An isoleucine on a strand of TsaE, a tRNA threonylcarbamoyladenosine biosynthesis protein from a Dehalococcoidia bacterium, offered an antibody Fv both a side chain to pack against and a backbone to hydrogen-bond with. The site also took in a hydrophobic loop and an acidic helical stretch.

Target: MTHTRVEFISRSPEDTQTFGKRMGQMAKANDIFLLTGPLGAGKTCLTQGIVWGLGCHEYARSPTFIIATIYQGRLPIYHLDLFRIESSLELLDIGVEEYLEGEGVCIIEWADRTNDLFPLDSIKINLEHTRNRTHRKITIIAPDTSSGNLLRDLVSGF

Starting Fv: VH: EVQLVQSGAEVKKPGSSVKVSCKASGGTFRLLIINWVRQAPGQGLEWMGGILPLFGSTNYAQKFQGRVTITADESTSTAYMELSSLRSEDTAVYFCARPSIGAPTYLDIWGQGTMVTVSS VL: QSVLTQPPSASGTPGLRVTISCSGSSSNTGLIFGNWYQHLPGTAPKLLIHSNSKRPSGVPDRFSGSKSGTSASLAISGLQSEDEADYYCAAVESGSNSWVFGGGTKLTVL

This is the structural model for those sequences.
Amino acid sequence: MTHTRVEFISRSPEDTQTFGKRMGQMAKANDIFLLTGPLGAGKTCLTQGIVWGLGCHEYARSPTFIIATIYQGRLPIYHLDLFRIESSLELLDIGVEEYLEGEGVCIIEWADRTNDLFPLDSIKINLEHTRNRTHRKITIIAPDTSSGNLLRDLVSGF
Amino acid sequence: EVQLVQSGAEVKKPGSSVKVSCKASGGTFRLLIINWVRQAPGQGLEWMGGILPLFGSTNYAQKFQGRVTITADESTSTAYMELSSLRSEDTAVYFCARPSIGAPTYLDIWGQGTMVTVSS
Amino acid sequence: QSVLTQPPSASGTPGLRVTISCSGSSSNTGLIFGNWYQHLPGTAPKLLIHSNSKRPSGVPDRFSGSKSGTSASLAISGLQSEDEADYYCAAVESGSNSWVFGGGTKLTVL
């Protein structure tokens, strides 16, 4: 399986949410979004966009202290935060496999804590600070499928 | 395998408090989400709240906000539900239950229930 | 606050099929449906169906679940006298992780 890599600069939290909304509108059952980046890089902001794009109008909050929050859009949305999870064994104890094998959409913040448990066809999204305080560099790596091609189209205009 | 064992039946007066325990065995206690559900006589099941012991993070049903306190003790693998300002309509069987391992969308393991009777 | 609506009672004849419905008070965008519990008085509730249609180990295949839009259904085929119980649908509220139970359906086997 080959992968498509796309980069763009988000200039504001609104840009990040707008891109997230486009991703959510195109999301399919069993899609897995793996979000990485330092604290404050916009992972929850992007998550908010994806949740809105899936048709859920709820306010998204980081589930750092509850590990998981569930939203209902046109598909179930499993929003996980792995910041406080220290090992693959703890992920297995939580039962992360059931989320990954479900019929909903998974959005996993801090996914780089134990990357080896996630499917190779997961959509990886890295957010980085830039020298401009309001800008973020967003890098997306997705399977080189029709979804990967759609991601290229979605970043056009940013 | 996870098992949940609850404390015994209690008889309480109106205006007092009750604290029901739920001891877990098996699994990693700090990662279990322990929920509390009650059933009053002739009534349906009613969710009261839950706790994730790892952080002590609680989630309470609006109806019970301000009267219910859910806590957890990692050293004894025991969760507690305390209900204050008891009324006769709080007479019920109280259950602890957890979702499936890692999936908070269904309650697969239940305690045996604790009867709490509130009468003068 | 979300409400799950079930008929308060249902009846069926041994050997035949009965269906119990459950619907949300709004569109399916506010609730995550798909789990069902059997409750016999004096015992703990027992999970029958999760994830809309999946049976846990030990649940007979005559119990089946389905979901369509804002409604969920529990079907019991080959009805037996021991199926006389209360049946609850349940959901998790979007965003809050709060649990909602239906009002329950008392099933009588005639």

Binder residues carry H: or L: for the heavy or light chain, while target residues, such as that isoleucine, I70, have no prefix. Numbering is sequential along each chain. The structures and the effect of every mutation came from computer prediction, not from measurement. Each variant was built on the best design so far, called the reference, and compared with it.

## Variant 1: H:S57R

In CDR-H2, H:S57 hydrogen-bonded to the backbone of F65. Arginine was predicted to be harmless but no better, and was not kept. It lay against F65 and I66, perhaps offsetting the loss of the serine's bond and of a backbone bond between H:G102 and I94.

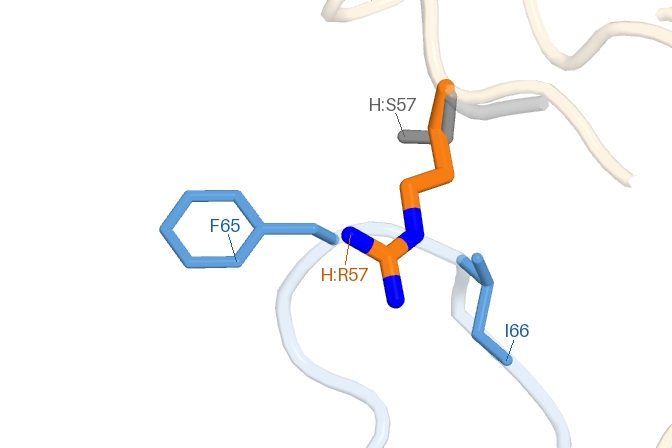
H:S57R, with the old side chain in gray, the new one in orange, and target residues F65 and I66 in blue. Each close-up shows one of several predicted models, with close polar atoms joined by dashes; the description keeps to bonds found in a majority of the models.

## Variant 2: H:L31Y/L:T29S

H:L31 in CDR-H1 rested on E90 and I94, while L:T29 in CDR-L1 only grazed Q72. The modelled interface improved, and this became the reference.

H:Y31 retained the leucine's partners, reached D93 and hydrogen-bonded to E90, whereas L:S29 made no lasting contact. The gain came despite losses that included the salt bridge from H:R30 to E90. Tyrosine plausibly suited this helix by combining a ring with a hydrogen-bond donor, although neither mutation was tested alone.

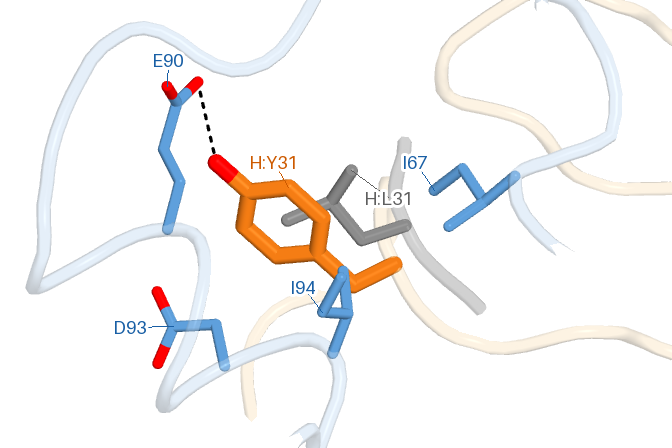
H:L31Y among target residues I67, E90, D93 and I94.

## Variant 3: H:P104Y/L:S94K

H:P104 in CDR-H3 sat against Y99. L:S94 in CDR-L3 fitted against Y71 and Q72 and hydrogen-bonded to the Q72 backbone. By the model, the variant was far less likely to bind, and it was dropped.

The Fv could not be placed reliably, leaving no new contacts to interpret. Both mutations added bulk at the interface, and either could have disrupted the fit.

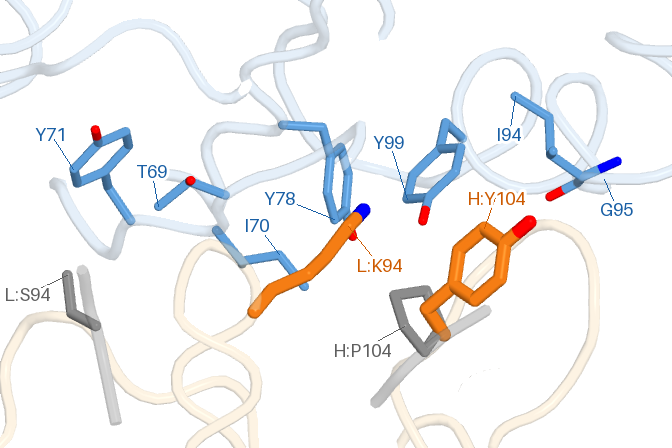
H:P104Y/L:S94K laid onto the reference's pose, near target residues I70, Y71, Y78 and Y99.

## Variant 4: L:S94W

The serine beside Y71 and Q72 was next changed alone. Tryptophan was predicted to be very harmful and was discarded. Again no trustworthy pose emerged. The large ring probably could neither fit the serine's space nor reproduce its bond to the target backbone.

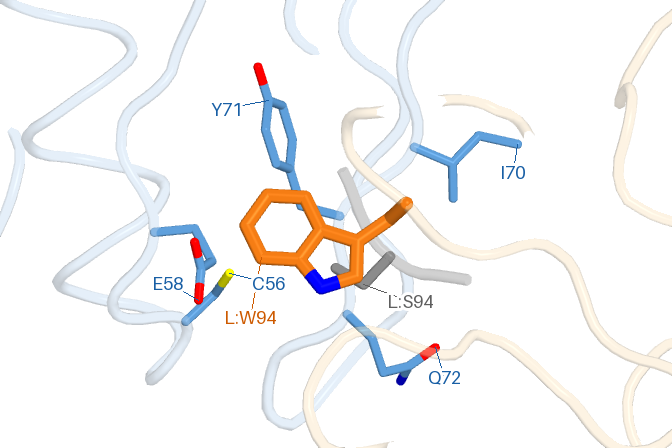
L:S94W with target residues C56, E58, I70, Y71 and Q72.

## Variant 5: H:T28H/L:N97I

H:T28 lightly touched D93, and L:N97 in CDR-L3 hydrogen-bonded to the backbone of A68 and I70. The modelled interface deteriorated sharply, so the reference stood.

H:H28 packed against D93 and hydrogen-bonded to it, and CDR-H3 gained bonds to I94 and E98, but L:I97 merely brushed I66 and A68. An isoleucine side chain cannot hydrogen-bond, so the lost hold on the strand seemed the likelier cause, though it was not isolated.

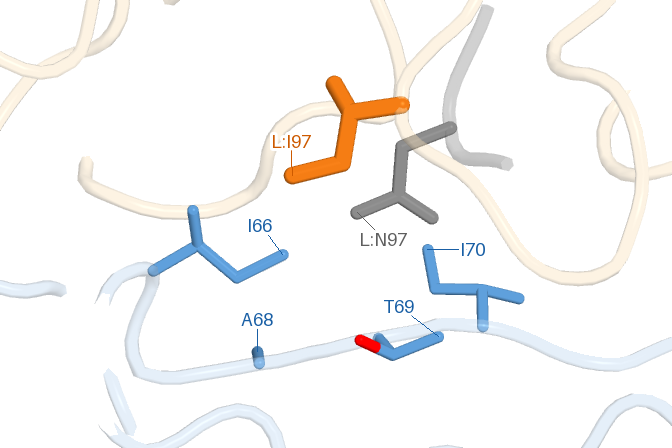
L:N97I beside target residues I66, A68, T69 and I70.

## Variant 6: H:F55I

The ring of H:F55 in CDR-H2 contacted F65, I67 and R84. Isoleucine made binding much less likely in the model and was rejected.

H:I55 still met F65 and R84 but no longer I67. Gains elsewhere, including H:L54 against I67, did not compensate. A flat aromatic face may have matched the target's phenylalanine and arginine better than a smaller, branched side chain.

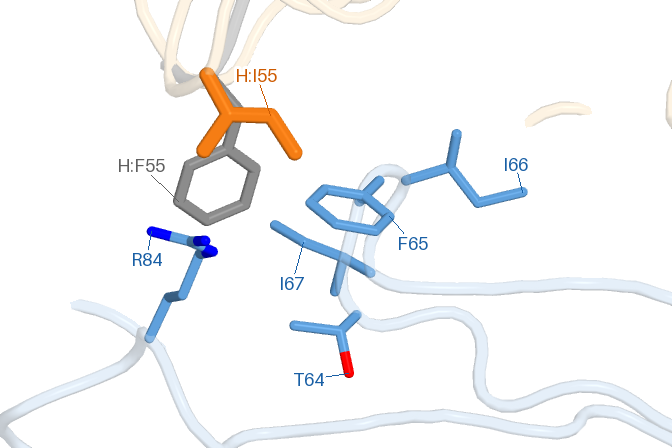
H:F55I with target residues F65, I66, I67 and R84.

## Variant 7: H:L52I/H:I101R

H:L52 lay on I66 and I67, and H:I101 on G95. The modelled interface was about as good as before, and neither mutation was carried forward.

H:I52 kept only I66, while H:R101 formed a salt bridge with E97 and H:Y106 gained a hydrogen bond to E98. The polar gains may have balanced the lost packing, or both mutations may have mattered little.

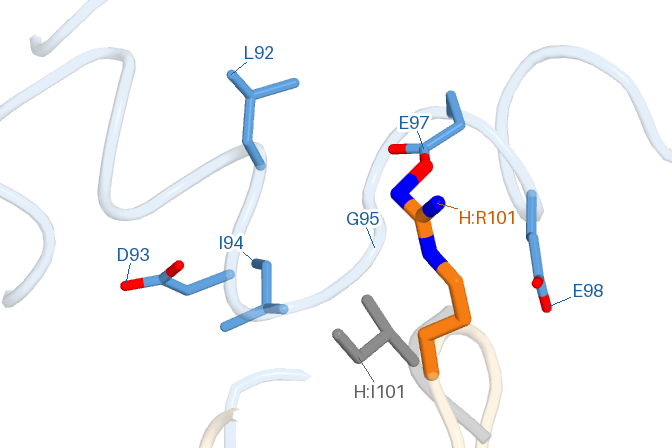
H:I101R near target residues I94, G95, E97 and E98.

## Variant 8: H:L32R

H:L32 in CDR-H1 had no consistent contact with the target. Arginine was predicted to be helpful and entered the reference.

H:R32 hydrogen-bonded to the backbone of D93, and H:P104 regained a contact with I70 that had been lost in variant 2. The long side chain apparently gave an idle position enough reach to engage the helix. Its positive charge may also have suited the acidic surroundings, although it formed no salt bridge.

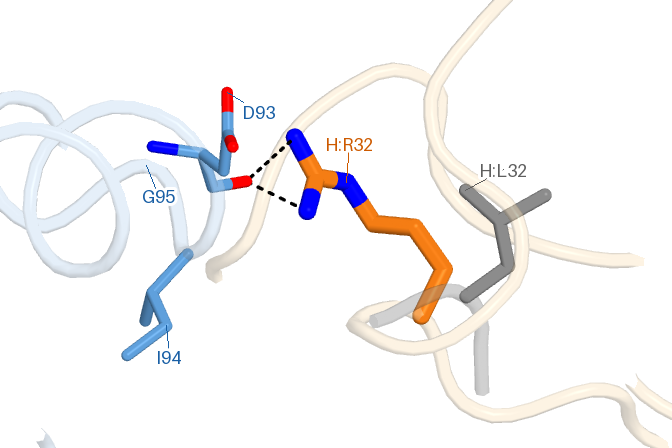
H:L32R beside target residues D93, I94 and G95.

## Variant 9: H:A103L/L:G30I

H:A103 in CDR-H3 touched Y99, whereas L:G30 had no steady partner on the target. The model found this variant more likely to bind, and both mutations were kept.

H:L103 spanned Y78 and Y99, and H:R32 added a bond to the I94 backbone. L:I30 made no stable contact at this stage. Fuller hydrophobic packing against the tyrosines was a reasonable explanation, but replacing the glycine could also have reshaped CDR-L1.

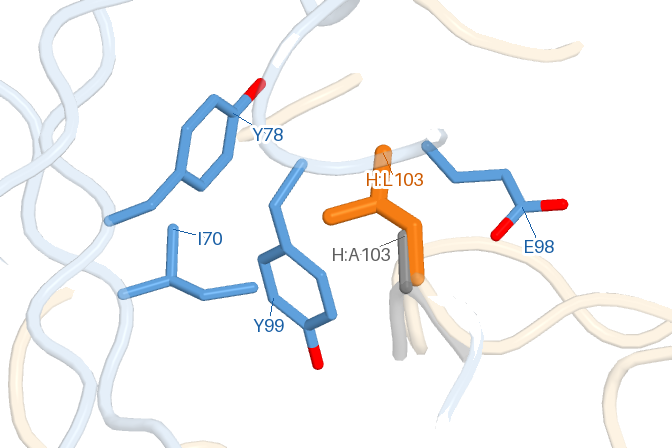
H:A103L among target residues I70, Y78, E98 and Y99.

## Variant 10: H:T105I/L:I32V

H:T105 skimmed I70, and L:I32 in CDR-L1 covered I70, Y71 and Q72. Together the mutations improved the modelled interface, giving a new reference.

H:I105 still hardly reached I70, and L:V32 kept I70 and Q72 but gave up Y71. Elsewhere, H:L103 extended its packing to E98. These small shifts did not clearly explain the gain or show which mutation produced it.

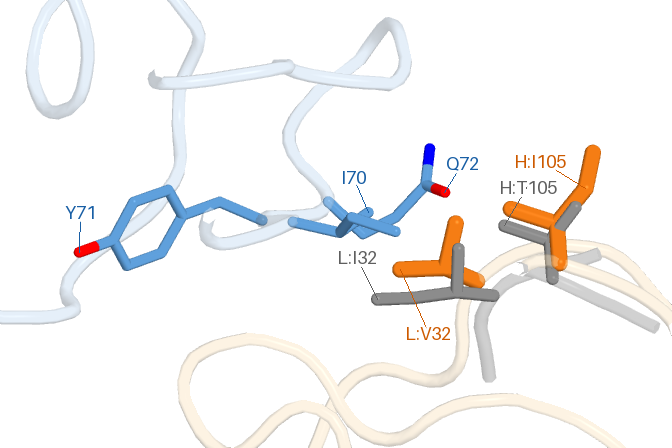
H:T105I/L:I32V with target residues I70, Y71 and Q72.

## Variant 11: L:E93H/L:S94G

L:E93 made glancing contact with I70, while L:S94 still packed against Y71 and Q72 and bonded to the latter's backbone. The pair was predicted to be strongly harmful and was set aside.

L:H93 remained marginal, and L:G94 only brushed T69, I70 and Y71, with no bond to Q72. L:F33 also lost its packing against P76 and Y78. Although the histidine may have contributed, this result and variants 3 and 4 suggested that serine supplied both the size and the hydroxyl this spot needed.

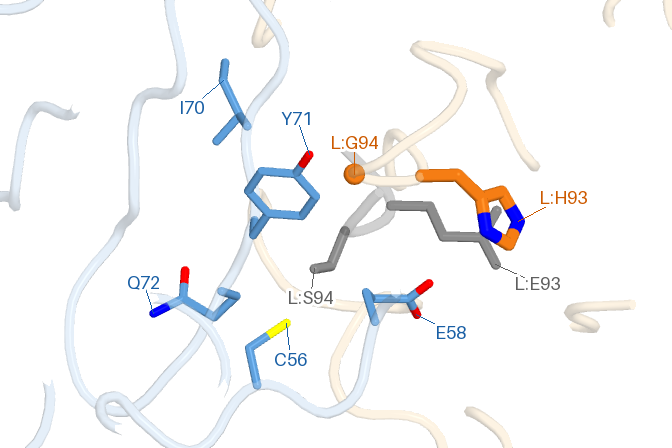
L:E93H/L:S94G near target residues E58, I70, Y71 and Q72.

## Variant 12: H:T28I/H:F55Y

In this reference H:T28 had no persistent target contact, and H:F55 leaned on F65 and R84. The variant was about as likely to bind, by the model, and was not adopted.

H:I28 reached D93, and H:Y55 preserved the phenylalanine's contacts. Set beside variant 6, this supported a preference for an aromatic ring at H:55.

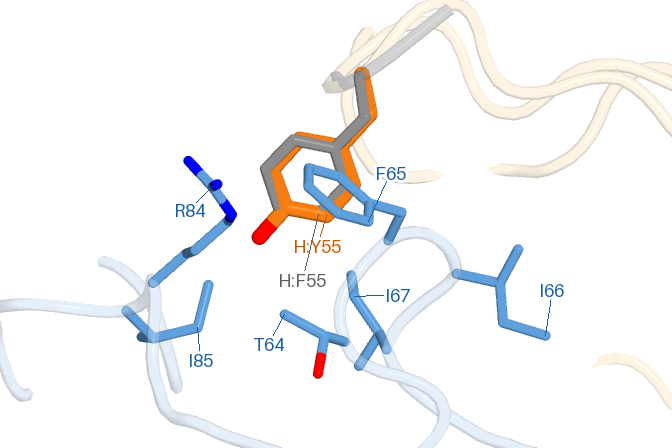
H:F55Y with target residues F65, I67, R84 and I85.

## Variant 13: H:T28I

The unengaged H:T28 was then mutated by itself. The change was predicted to be harmless, without benefit, and threonine stayed.

H:I28 again met D93, while the H:R32 bond to I94 and a contact between L:I30 and Q72 disappeared. This neutral result made it unlikely that H:T28I had masked a large cost of H:F55Y in variant 12.

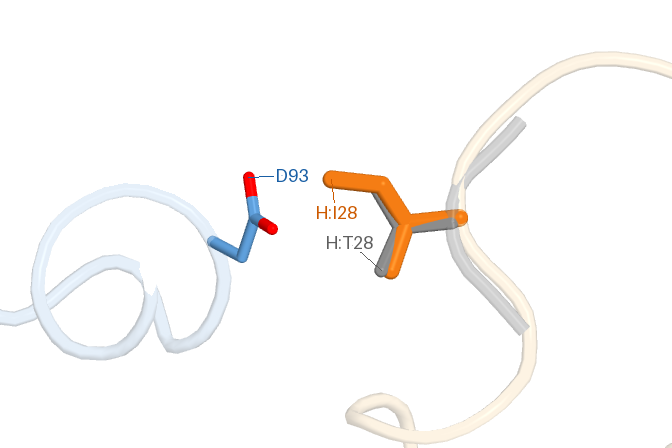
H:T28I next to target residue D93.

## Variant 14: L:I30R

L:I30 had by now settled against Q72 in the reference. With arginine, the modelled interface neither improved nor deteriorated appreciably, so isoleucine remained. L:R30 also packed against Q72, presumably through the nonpolar part of its side chain, and its charge found no partner.

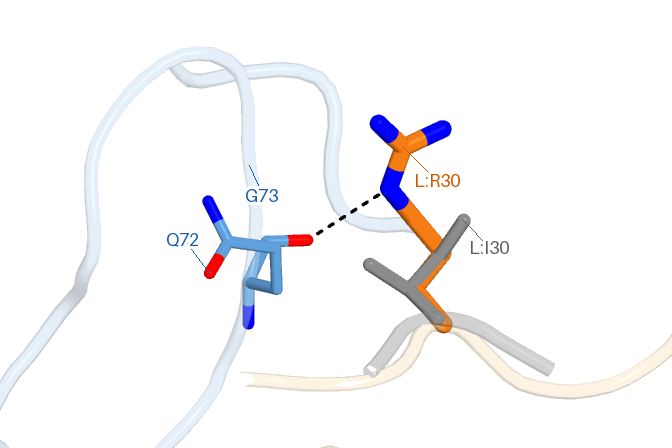
L:I30R beside target residues Q72 and G73.

## Variant 15: H:G102M

H:G102 in CDR-H3 used its backbone to hydrogen-bond to Y99. Methionine left the Fv far less likely to bind, by the model, and was not retained.

H:M102 packed against I67, I94 and Y99, and its backbone bonded to E98 and Y99. However, H:R32 lost its bond to D93, H:L103 left E98, and H:P104 left Y99. The added side chain seemed to win its contacts by displacing well-seated neighbours.

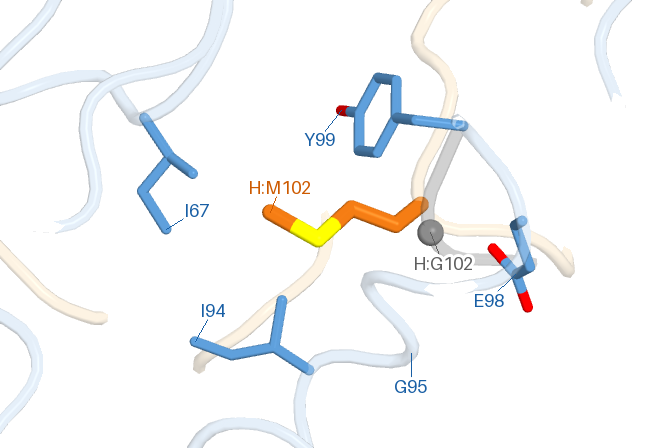
H:G102M among target residues I67, I94, G95, E98 and Y99.

## Variant 16: L:V32W/L:G95W

L:V32 rested on I70 and Q72, and L:G95 shared a backbone-to-backbone hydrogen bond with I70. A large deterioration of the modelled interface followed, and the reference was unchanged.

L:W32 contacted Q72, R74 and P76 but not I70. L:W95 kept the backbone bond and added packing against R61, T69 and Y71. Meanwhile L:S94 lost Y71, and L:N97 lost its bond to I70. One or both bulky rings probably disturbed the fit of CDR-L3 along the strand.

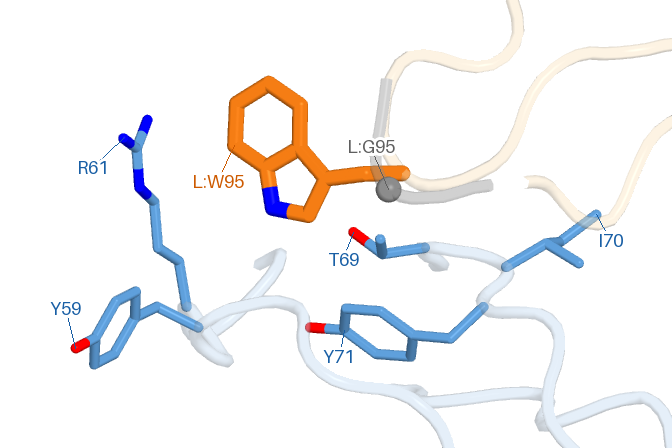
L:G95W with target residues Y59, R61, T69, I70 and Y71.

## The final design and what the predictions favored

Variant 10 was the best design overall, carrying H:L31Y/H:L32R/H:A103L/H:T105I and L:T29S/L:G30I/L:I32V. Its interface was predicted with confidence, and by the model it was far more likely to bind than the starting Fv.

Final Fv: VH: EVQLVQSGAEVKKPGSSVKVSCKASGGTFRYRIINWVRQAPGQGLEWMGGILPLFGSTNYAQKFQGRVTITADESTSTAYMELSSLRSEDTAVYFCARPSIGLPIYLDIWGQGTMVTVSS VL: QSVLTQPPSASGTPGLRVTISCSGSSSNSILVFGNWYQHLPGTAPKLLIHSNSKRPSGVPDRFSGSKSGTSASLAISGLQSEDEADYYCAAVESGSNSWVFGGGTKLTVL

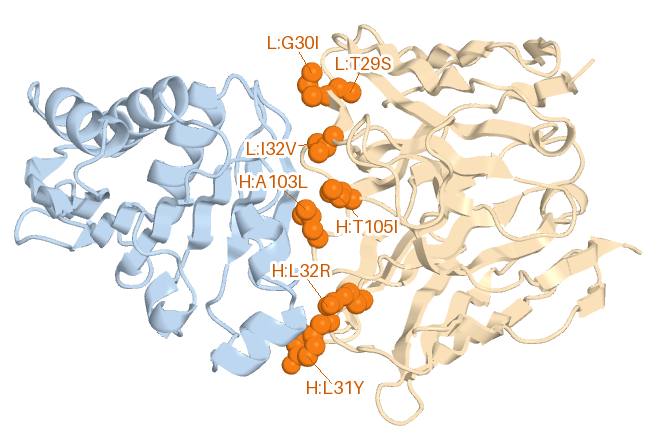
The final complex, with the target in pale blue, the binder in pale orange and the side chains changed from the start as orange spheres.

Along the strand from A68 to Q72, the predictions favored compact residues that hydrogen-bonded to the target backbone: L:S94, L:G95 and L:N97. At the loop around F65 they favored an aromatic ring at H:55, either phenylalanine or tyrosine, beside the aliphatic H:L52 and H:L54.

The acidic helical stretch suited donors with long reach, most clearly H:R32 and probably H:Y31. In CDR-H3, the preferred arrangement was glycine at H:102 followed by nonpolar H:L103 and H:P104, which together covered I70, Y78 and Y99. H:28, H:57 and L:30 tolerated substitution and looked less demanding.

The predictions argued against replacing L:S94, stripping the polar side chain from L:97, removing the ring at H:55, or adding bulk at H:102 or jointly at L:32 and L:95. They favored designs that reached further over the helical stretch while preserving the backbone bonds along the strand.